Mutating a minibinder against a Chitinimonas lysozyme inhibitor domain protein

The target was the C-type lysozyme inhibitor domain-containing protein from Chitinimonas.

Target sequence: MRRHLYLSALLVLAGCASNPFSKQAVPPGASSTSSLPSLGELFSSGPKLVGSRWVWVETKTPSAKLAAPSTGMYLLDFGTEGFIRLTVDCNRGSAKYTLDGKDFKAGQAALTRMNCAPGGLSSRFTADLGKAERAELSEGNLLLSLPANTGVMRFAPLKSSRYVCTNKLKFGLVNLPGSDVAIEFDGRFFRAAQVASGVGMTYEGEGVRFQKKGDEAMLDLGEQALRNCRLLAAKS

Starting binder sequence: MDREEFRDFIIAMMYLLEDEFGAKFDRKNMKVEEKEDSISVEIPGIDEDGDKRRAYISVYDEDGKFYIEYKIKREN

Backbone model:
């Protein structure tokens, strides 16, 4: 809870409180409410996270940069107040969080236990997220600062869209930092890198081949072929 | 163990599946099975294409660490 106040300081000399010669009738400014937030709260530069989705790019420490792996996905989805929906490599789950101004805290994550491909950073990502103490927006990125200046996790906005294909088959497209994409199909992500193409754009990797031109696309995913795919409105 | 934490994880997972599949799950017809170190739920719903779906979500406490298992099936 916590709100609010609009009050007016009306007083007749009153000043109600401080003026001794008449605390008599102060017209209430009535609509003065009461628990007004402080000026700091009204002008806080803390981020507004609910409704936003983020992809991990890197964690900078005083001595190095740790880039997000080229395999798996590392996402924070602040879809509702108080919870982060997590993707960590190939696993999914959630954690509670609080945010008061820039003061950020994530609780223990609960994740699935699939065996992911080698090269992931699940343990480091989860440990760092659990240590984060401050959240800020900077140049469109989310920065989560670790204690004692030991590091800053940087996240870019998640950019995604959906396609519908023949037989009502659907897949998601996530644009990753750089020129890579991730295909979301049947609850899993498949990363693909841009390859040379004569017309349109072609991406290959992790058993998928994705090609798009304008609003049209096709997707090969293992032995499955999705054809006549059309771009739908983005779902952020 | 804290049963409220189990419920919180279950609810968060339901929202994730609703968003991913464009589904609405019917909590009134949710079945809940509680055990000492886990809670499992089975929830019917309708996806964005109007197809019936059923989600299965379990949260386990193993030595103070929480883990999730889930699946979602077409139900026709």
């Amino acid at each position: 809870m916590r709100r609010h106040l609009y009050l007016s300081a009306l007083l007749v000399l009153a000043g109600c409180a401080s003026n001794p010669f008449s605390k008599q009738a102060v017209p209430p400014g009535a609509s003065s409410t009461s628990s007004l937030p402080s000026l700091g709260e009204l002008f806080s530069s803390g981020p507004k996270l609910v409704g936003s989705r983020w992809v991990w790019v890197e964690t900078k420490t005083p001595s190095a940069k740790l880039a997000a792996p080229s395999t798996g996905m590392y996402l924070l989805d602040f879809g509702t107040e108080g919870f982060i929906r997590l993707t960590v490599d190939c696993n999914r789950g959630s954690a509670k969080y609080t945010l008061d101004g820039k003061d950020f805290k994530a609780g223990q994550a609960a994740l699935t236990r699939m065996n992911c491909a080698p090269g992931g950073l699940s343990s480091r990502f989860t440990a760092d997220l659990g240590k984060a103490e401050r959240a800020e927006l900077s140049e469109g990125n989310l920065l989560l600062s670790l204690p004692a200046n030991t590091g800053v996790m940087r996240f870019a906005p998640l950019k995604s869209s959906r396609y519908v294909c023949t037989n009502k088959l659907k897949f998601g497209l996530v644009n990753l930092p750089g020129s890579d994409v991730a295909i979301e199909f049947d609850g899993r992500f498949f990363r693909a890198a841009q390859v040379a193409s004569g017309v349109g754009m072609t991406y290959e990797g992790e058993g998928v081949r994705f090609q798009k031109k304008g609003d049209e696309a096709m997707l090969d995913l293992g032995e499955q072929a999705l054809r006549n795919c059309r771009l739908l409105a983005a779902k952020s | 163990m804290d049963r409220e934490e189990f419920r919180d994880f279950i609810i968060a997972m339901m929202y994730l599946l609703e968003d991913e599949f464009g589904a609405k799950f019917d909590r009134k017809n949710m079945k809940v099975e509680e055990k000492e170190d886990s809670i499992s739920v089975e929830i019917p719903g309708i996806d964005e294409d109007g197809d019936k779906r059923r989600a299965y979500i379990s949260v386990y406490d193993e030595d103070g660490k929480f883990y999730i298992e889930y699946k979602i099936k077409r139900e026709n």

All structures and binding effects described here were computed predictions, not laboratory measurements.

1. The first candidate carried I11L, in helix 1 of the binder, and predicted binding was essentially unchanged. Neither isoleucine nor leucine made a lasting contact with the target, so exchanging these similar hydrophobic side chains probably had little to act on. The starting design remained the reference, the design on which the next candidate was built and against which it was compared.

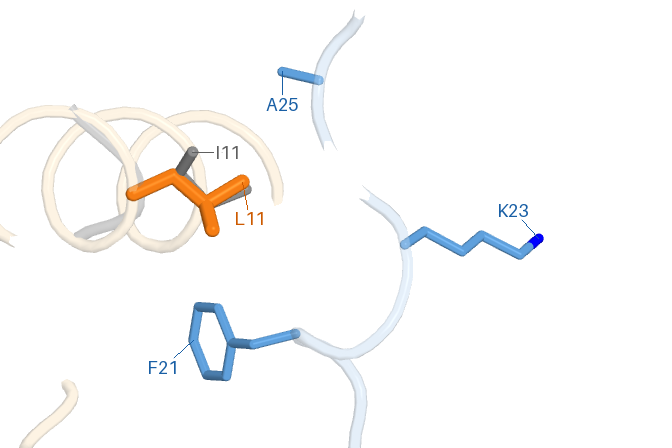
I11L is shown with the old side chain in gray, the new one in orange, and target residues F21, K23 and A25 in blue. Here and below, any dashes link polar atoms that lie close in one sampled model; the text counts only contacts that most of the models share.

2. The loop mutation E48S reduced predicted binding. The glutamate had formed a salt bridge with target R162, whereas serine made a hydrogen bond to target K170, and the binder shifted on the target. A short, neutral side chain was apparently a poor substitute for an acid beside these basic residues. E48 was retained.

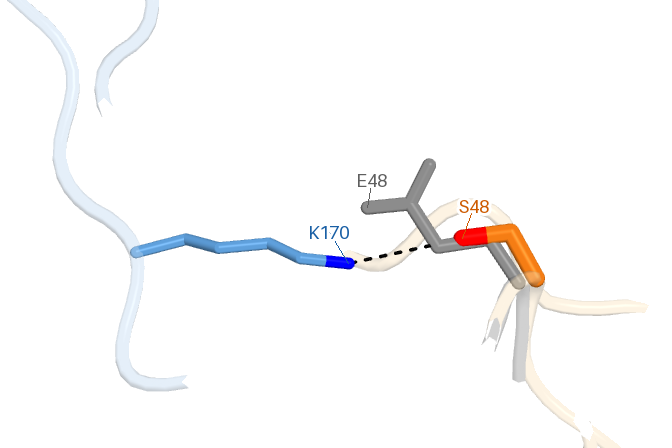
E48S is shown with target K170.

3. Predicted binding was also reduced by E48R, at the same loop position. Reversing the charge removed the salt bridge to target R162 and placed a positive group near target K170. Together with the serine result, this suggested that the patch favored a negative charge, and the reference kept its glutamate.

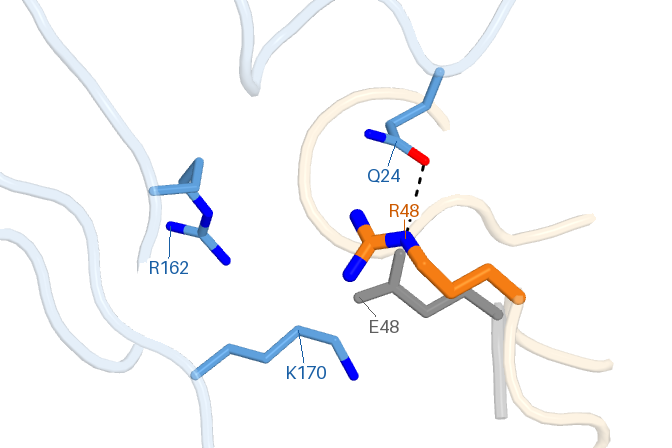
E48R is shown alongside target Q24, R162 and K170.

4. Combining F21Y, at the end of helix 1, with G22Y, in the adjoining loop, improved predicted binding. Neither original residue had engaged the target consistently. Now Y21 formed a hydrogen bond with target D186, and Y22 lay against target R162. Tyrosine can serve both roles, since its hydroxyl can donate a hydrogen bond and its ring offers a broad surface to arginine. The two contributions were not separated, and both mutations entered the new reference.

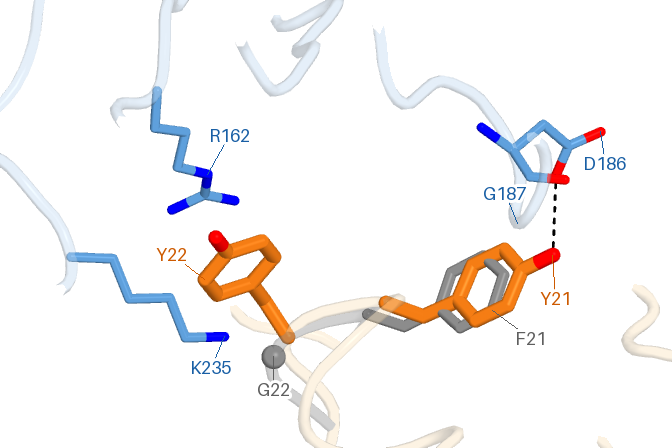
F21Y and G22Y are shown with target R162, D186, G187 and K235.

5. With D19P in helix 1, predicted binding was reduced. The aspartate had sat near the like-charged target D77, but it had also formed a salt bridge with target R85. Proline only grazed R85, although binder M13 gained contact with target G93. Losing the ion pair may have mattered, as may proline's tendency to disrupt helices, since it lacks a backbone amide hydrogen. The mutation was dropped.

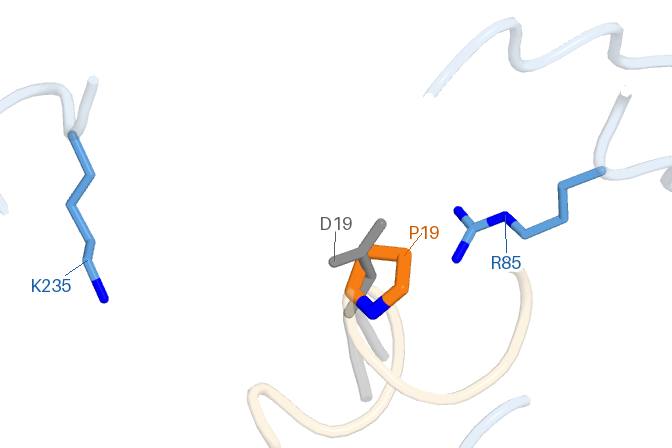
D19P appears with target R85 and K235.

6. The helix 1 pair F9I and E20Y left predicted binding about the same. Isoleucine preserved the contact with target A110. Y20 gave up glutamate's salt bridge to target R92, but hydrogen-bonded to target T87 and R92 and rested against R92, G187 and F189. Elsewhere, some packing was gained and some lost, and binder Y21 lost its hydrogen bond to target D186. These changes may have offset one another, and the reference stood.

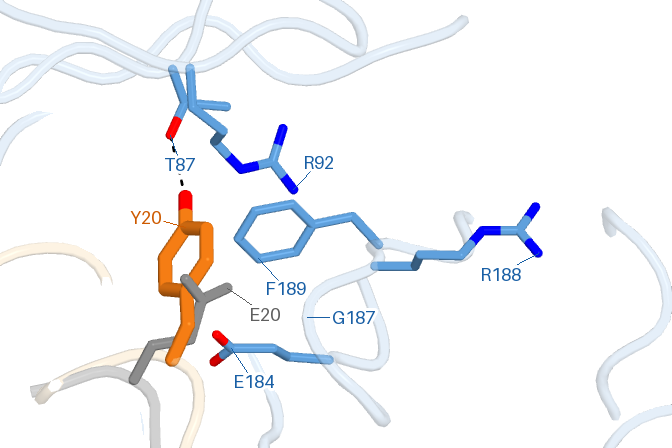
E20Y is shown among target T87, R92, E184, G187, R188 and F189.

7. A candidate with Y15W in helix 1 and D49Q in a loop showed reduced predicted binding. Tryptophan packed against target E81 and F83, where tyrosine had only brushed E81 and R85. Glutamine replaced the salt bridge to target K170 and the contact with K168 by a hydrogen bond to the backbone of target N167. Binder Y21 also lost its bond to target D186. The missing charge was a plausible cause, though neither mutation was tested alone. Both were discarded.

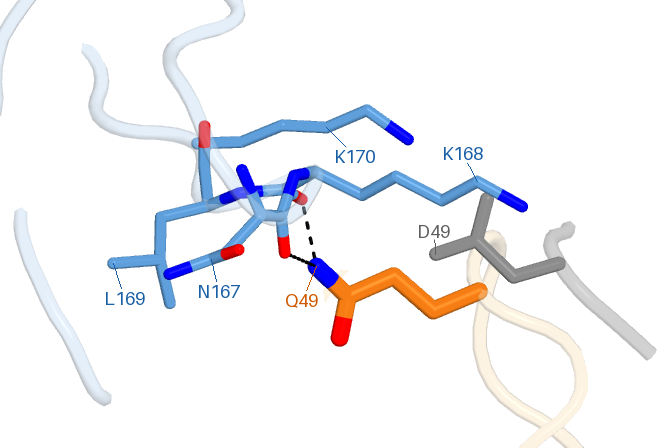
D49Q is shown beside target N167, K168, L169 and K170.

8. Predicted binding was effectively unchanged by M1V, at the N terminus, together with F9L in helix 1. Position 1 had no stable target contact in either form. Leucine met target S94 and A95 in place of A110, with a backbone hydrogen bond to S94. New packing appeared elsewhere, while binder D8 lost its salt bridge to target K96 and binder Y21 its bond to target D186. The rearrangement brought no clear advantage and was not carried forward.

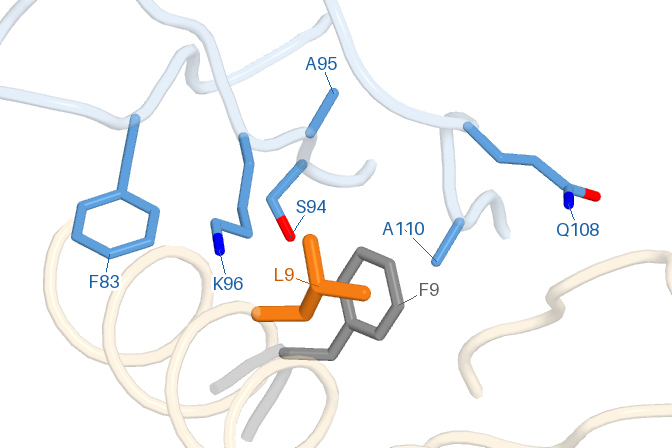
F9L is shown with target F83, S94, A95, K96, Q108 and A110.

9. E62I, in strand 4, made no appreciable difference to predicted binding. The salt bridge to target R113 gave way to a glancing contact, and binder F9 picked up packing against target S94. This ion pair therefore seemed dispensable, as can happen when the attraction barely repays the cost of taking charges out of water. The reference kept E62.

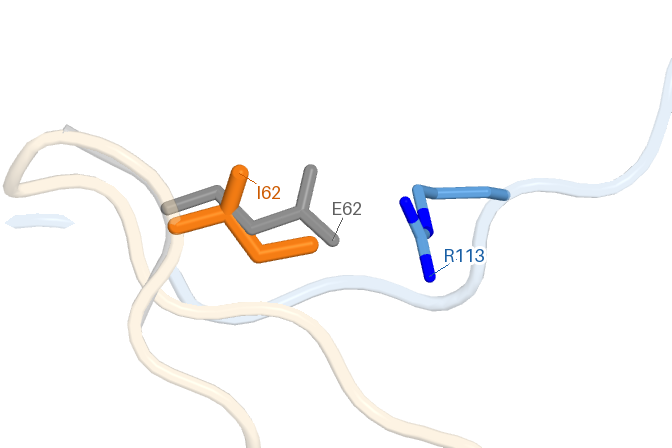
E62I appears next to target R113.

10. After I68L in strand 5, predicted binding was again about unchanged. Leucine maintained the packing against target A110 and T112 and the main-chain hydrogen bond with L111, while adding packing against target G93 and L111. Either aliphatic side chain appeared to fit, and touching more residues did not in itself help. I68 stayed in the reference.

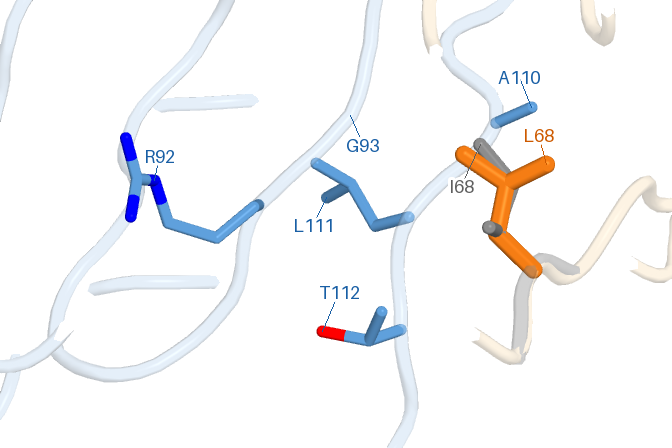
I68L is shown with target R92, G93, A110, L111 and T112.

11. Shortening an acidic side chain in helix 1 through E20D improved predicted binding. Like glutamate, aspartate formed a salt bridge with target R92, touched target G187 and lay near the negative charge of target E184. The contacts alone thus did not explain the gain, although a shorter side chain may lose less freedom on binding. This candidate became the reference.

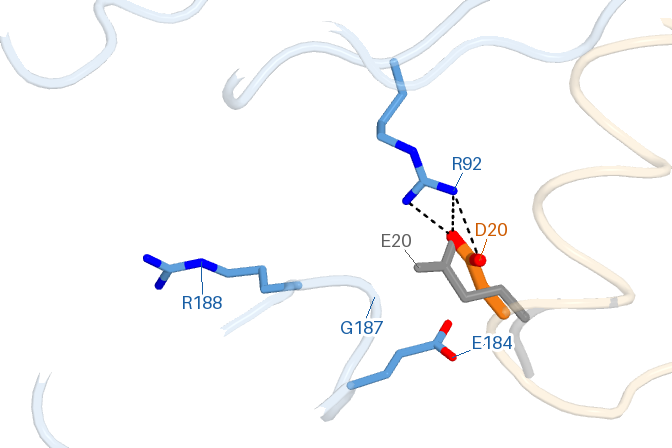
E20D is shown with target R92, E184, G187 and R188.

12. Predicted binding was greatly reduced when D20N in helix 1 was paired with Y70N in strand 5. N20 hydrogen-bonded to target R92 and E184 but could not form the salt bridge. N70 also bonded to R92, giving up the tyrosine's packing against target T112. The binder shifted, and its Y15 lost a backbone hydrogen bond with target R85. The new polar contacts apparently could not make up for removing a charge and an aromatic ring together. Neither mutation was kept.

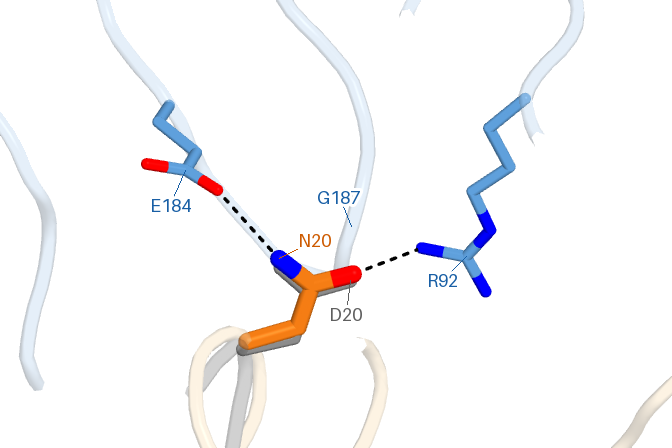
D20N appears with target R92, E184 and G187.

13. Y21E in helix 1 and F66V in strand 5 together left predicted binding roughly unchanged. E21 brought a like charge close to target D186, but binder R74 formed a salt bridge with that residue, perhaps compensating. Valine still touched target A110, without the former packing and backbone hydrogen bond to Q108. Binder Y22 lost its hydrogen bond to target R162 and gained contact with K170. The pair was tolerated but not adopted.

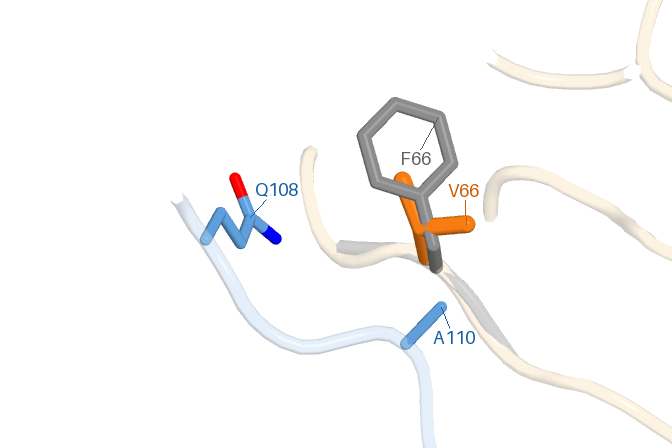
F66V is shown with target Q108 and A110.

14. The conservative loop mutation R27K had no clear effect on predicted binding. It preserved the positive charge at a position where neither side chain held a contact with the target, which probably accounted for the result. The reference was left as it was.

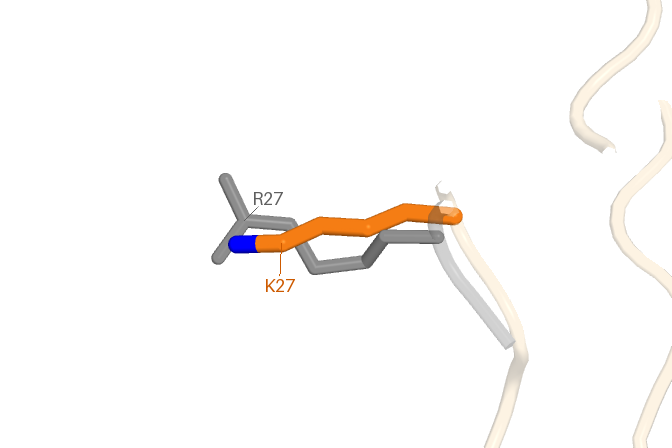
R27K is shown with no target residue near enough to be drawn.

15. F9V in helix 1, combined with I68H in strand 5, sharply reduced predicted binding. Valine still reached target A110 but no longer F83. Histidine contacted target A110, L111 and T112 and hydrogen-bonded to the backbones of R92 and A110, yet the main-chain pairing with L111 disappeared. So did the backbone bond from binder G64 to target Q108. Disturbed backbone pairing may have outweighed new packing along helix 1, although the loss could not be assigned to either mutation. The candidate was set aside.

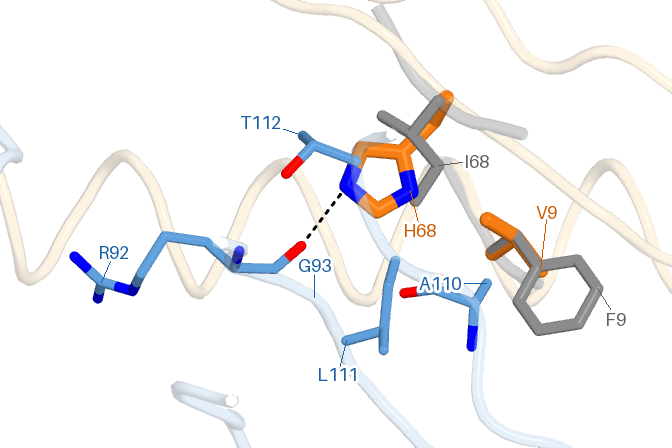
I68H and F9V are shown with target R92, G93, A110, L111 and T112.

16. Predicted binding was improved by A12G in helix 1. Alanine had rested on target F83, whereas glycine only skimmed F83, R85 and S94. Binder I11 now met F83, and binder F9 left it for target Q108 and A109, while binder Y15 lost its backbone bond with target R85. Glycine usually destabilizes a helix, but removing the methyl group may have let neighboring side chains settle more favorably. A12G was carried into the reference.

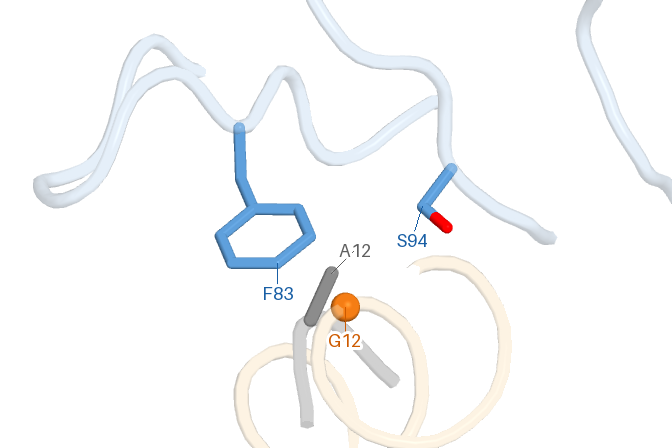
A12G is shown beside target F83 and S94.

17. The loop mutation D49G, together with E62Q in strand 4, reduced predicted binding. Glycine lost the salt bridge to target K170, and glutamine turned the one to target R113 into a hydrogen bond. Binder E48 and R53 formed new salt bridges with target K170 and D186, respectively, while binder Y21 and Y22 lost hydrogen bonds to the target's D186 backbone and R162. Since E62I had been tolerated, D49G was the likelier cause, though it was not isolated. The reference was retained.

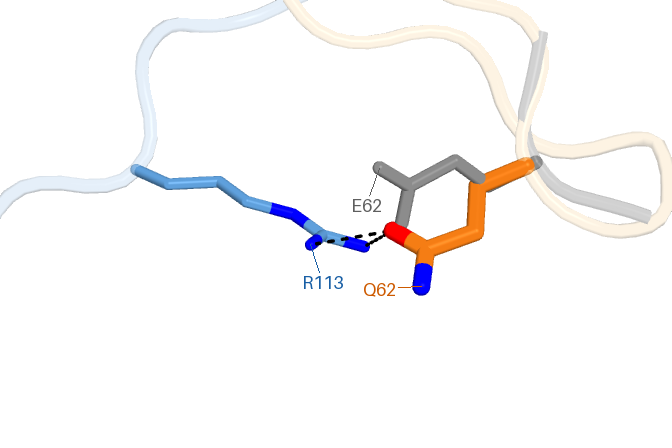
E62Q appears with target R113.

The best design overall was candidate 16, which carried A12G, E20D, F21Y and G22Y. Its predicted binding was greatly improved over the start, and its interface was modelled with confidence.

Final binder sequence: MDREEFRDFIIGMMYLLEDDYYAKFDRKNMKVEEKEDSISVEIPGIDEDGDKRRAYISVYDEDGKFYIEYKIKREN

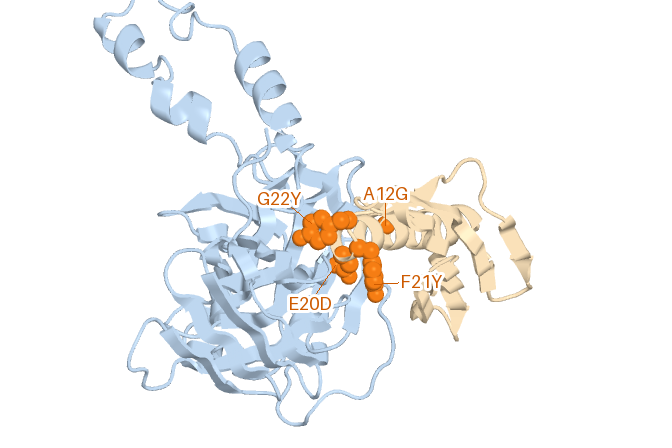
The whole final complex is shown with the target in pale blue, the binder in pale orange, and the side chains that differ from the start as orange spheres.

Along binder helix 1, the predictions favored hydrophobic and aromatic packing around a very small residue at position 12. F9 lay against target S94 and Q108 to A110, I11 and Y15 against target F83, and L16 against target R85, R92 and G93. Aspartate was the preferred residue at binder position 20, opposite target R92. Tyrosines at binder positions 21 and 22 jointly extended the interface to target D186 and R162, although Y21 could be replaced in one paired change.

Beyond the helix, the predictions favored acids at binder positions 48 and 49, facing target R162 and K170, with the more direct evidence at 48. On strand 5 they favored isoleucine or leucine at 68, with its backbone paired to target L111, and the best design kept an aromatic Y70 against target T112. The charge at binder position 62 mattered less.

The binder changes to avoid, by these predictions, were proline at 19, removal or reversal of the negative charge at 48, and probably its removal at 49. The largest predicted losses came from paired mutations that put a more polar residue at 68 or 70. Added contacts were an unreliable guide, since several candidates gained them with no improvement in predicted binding.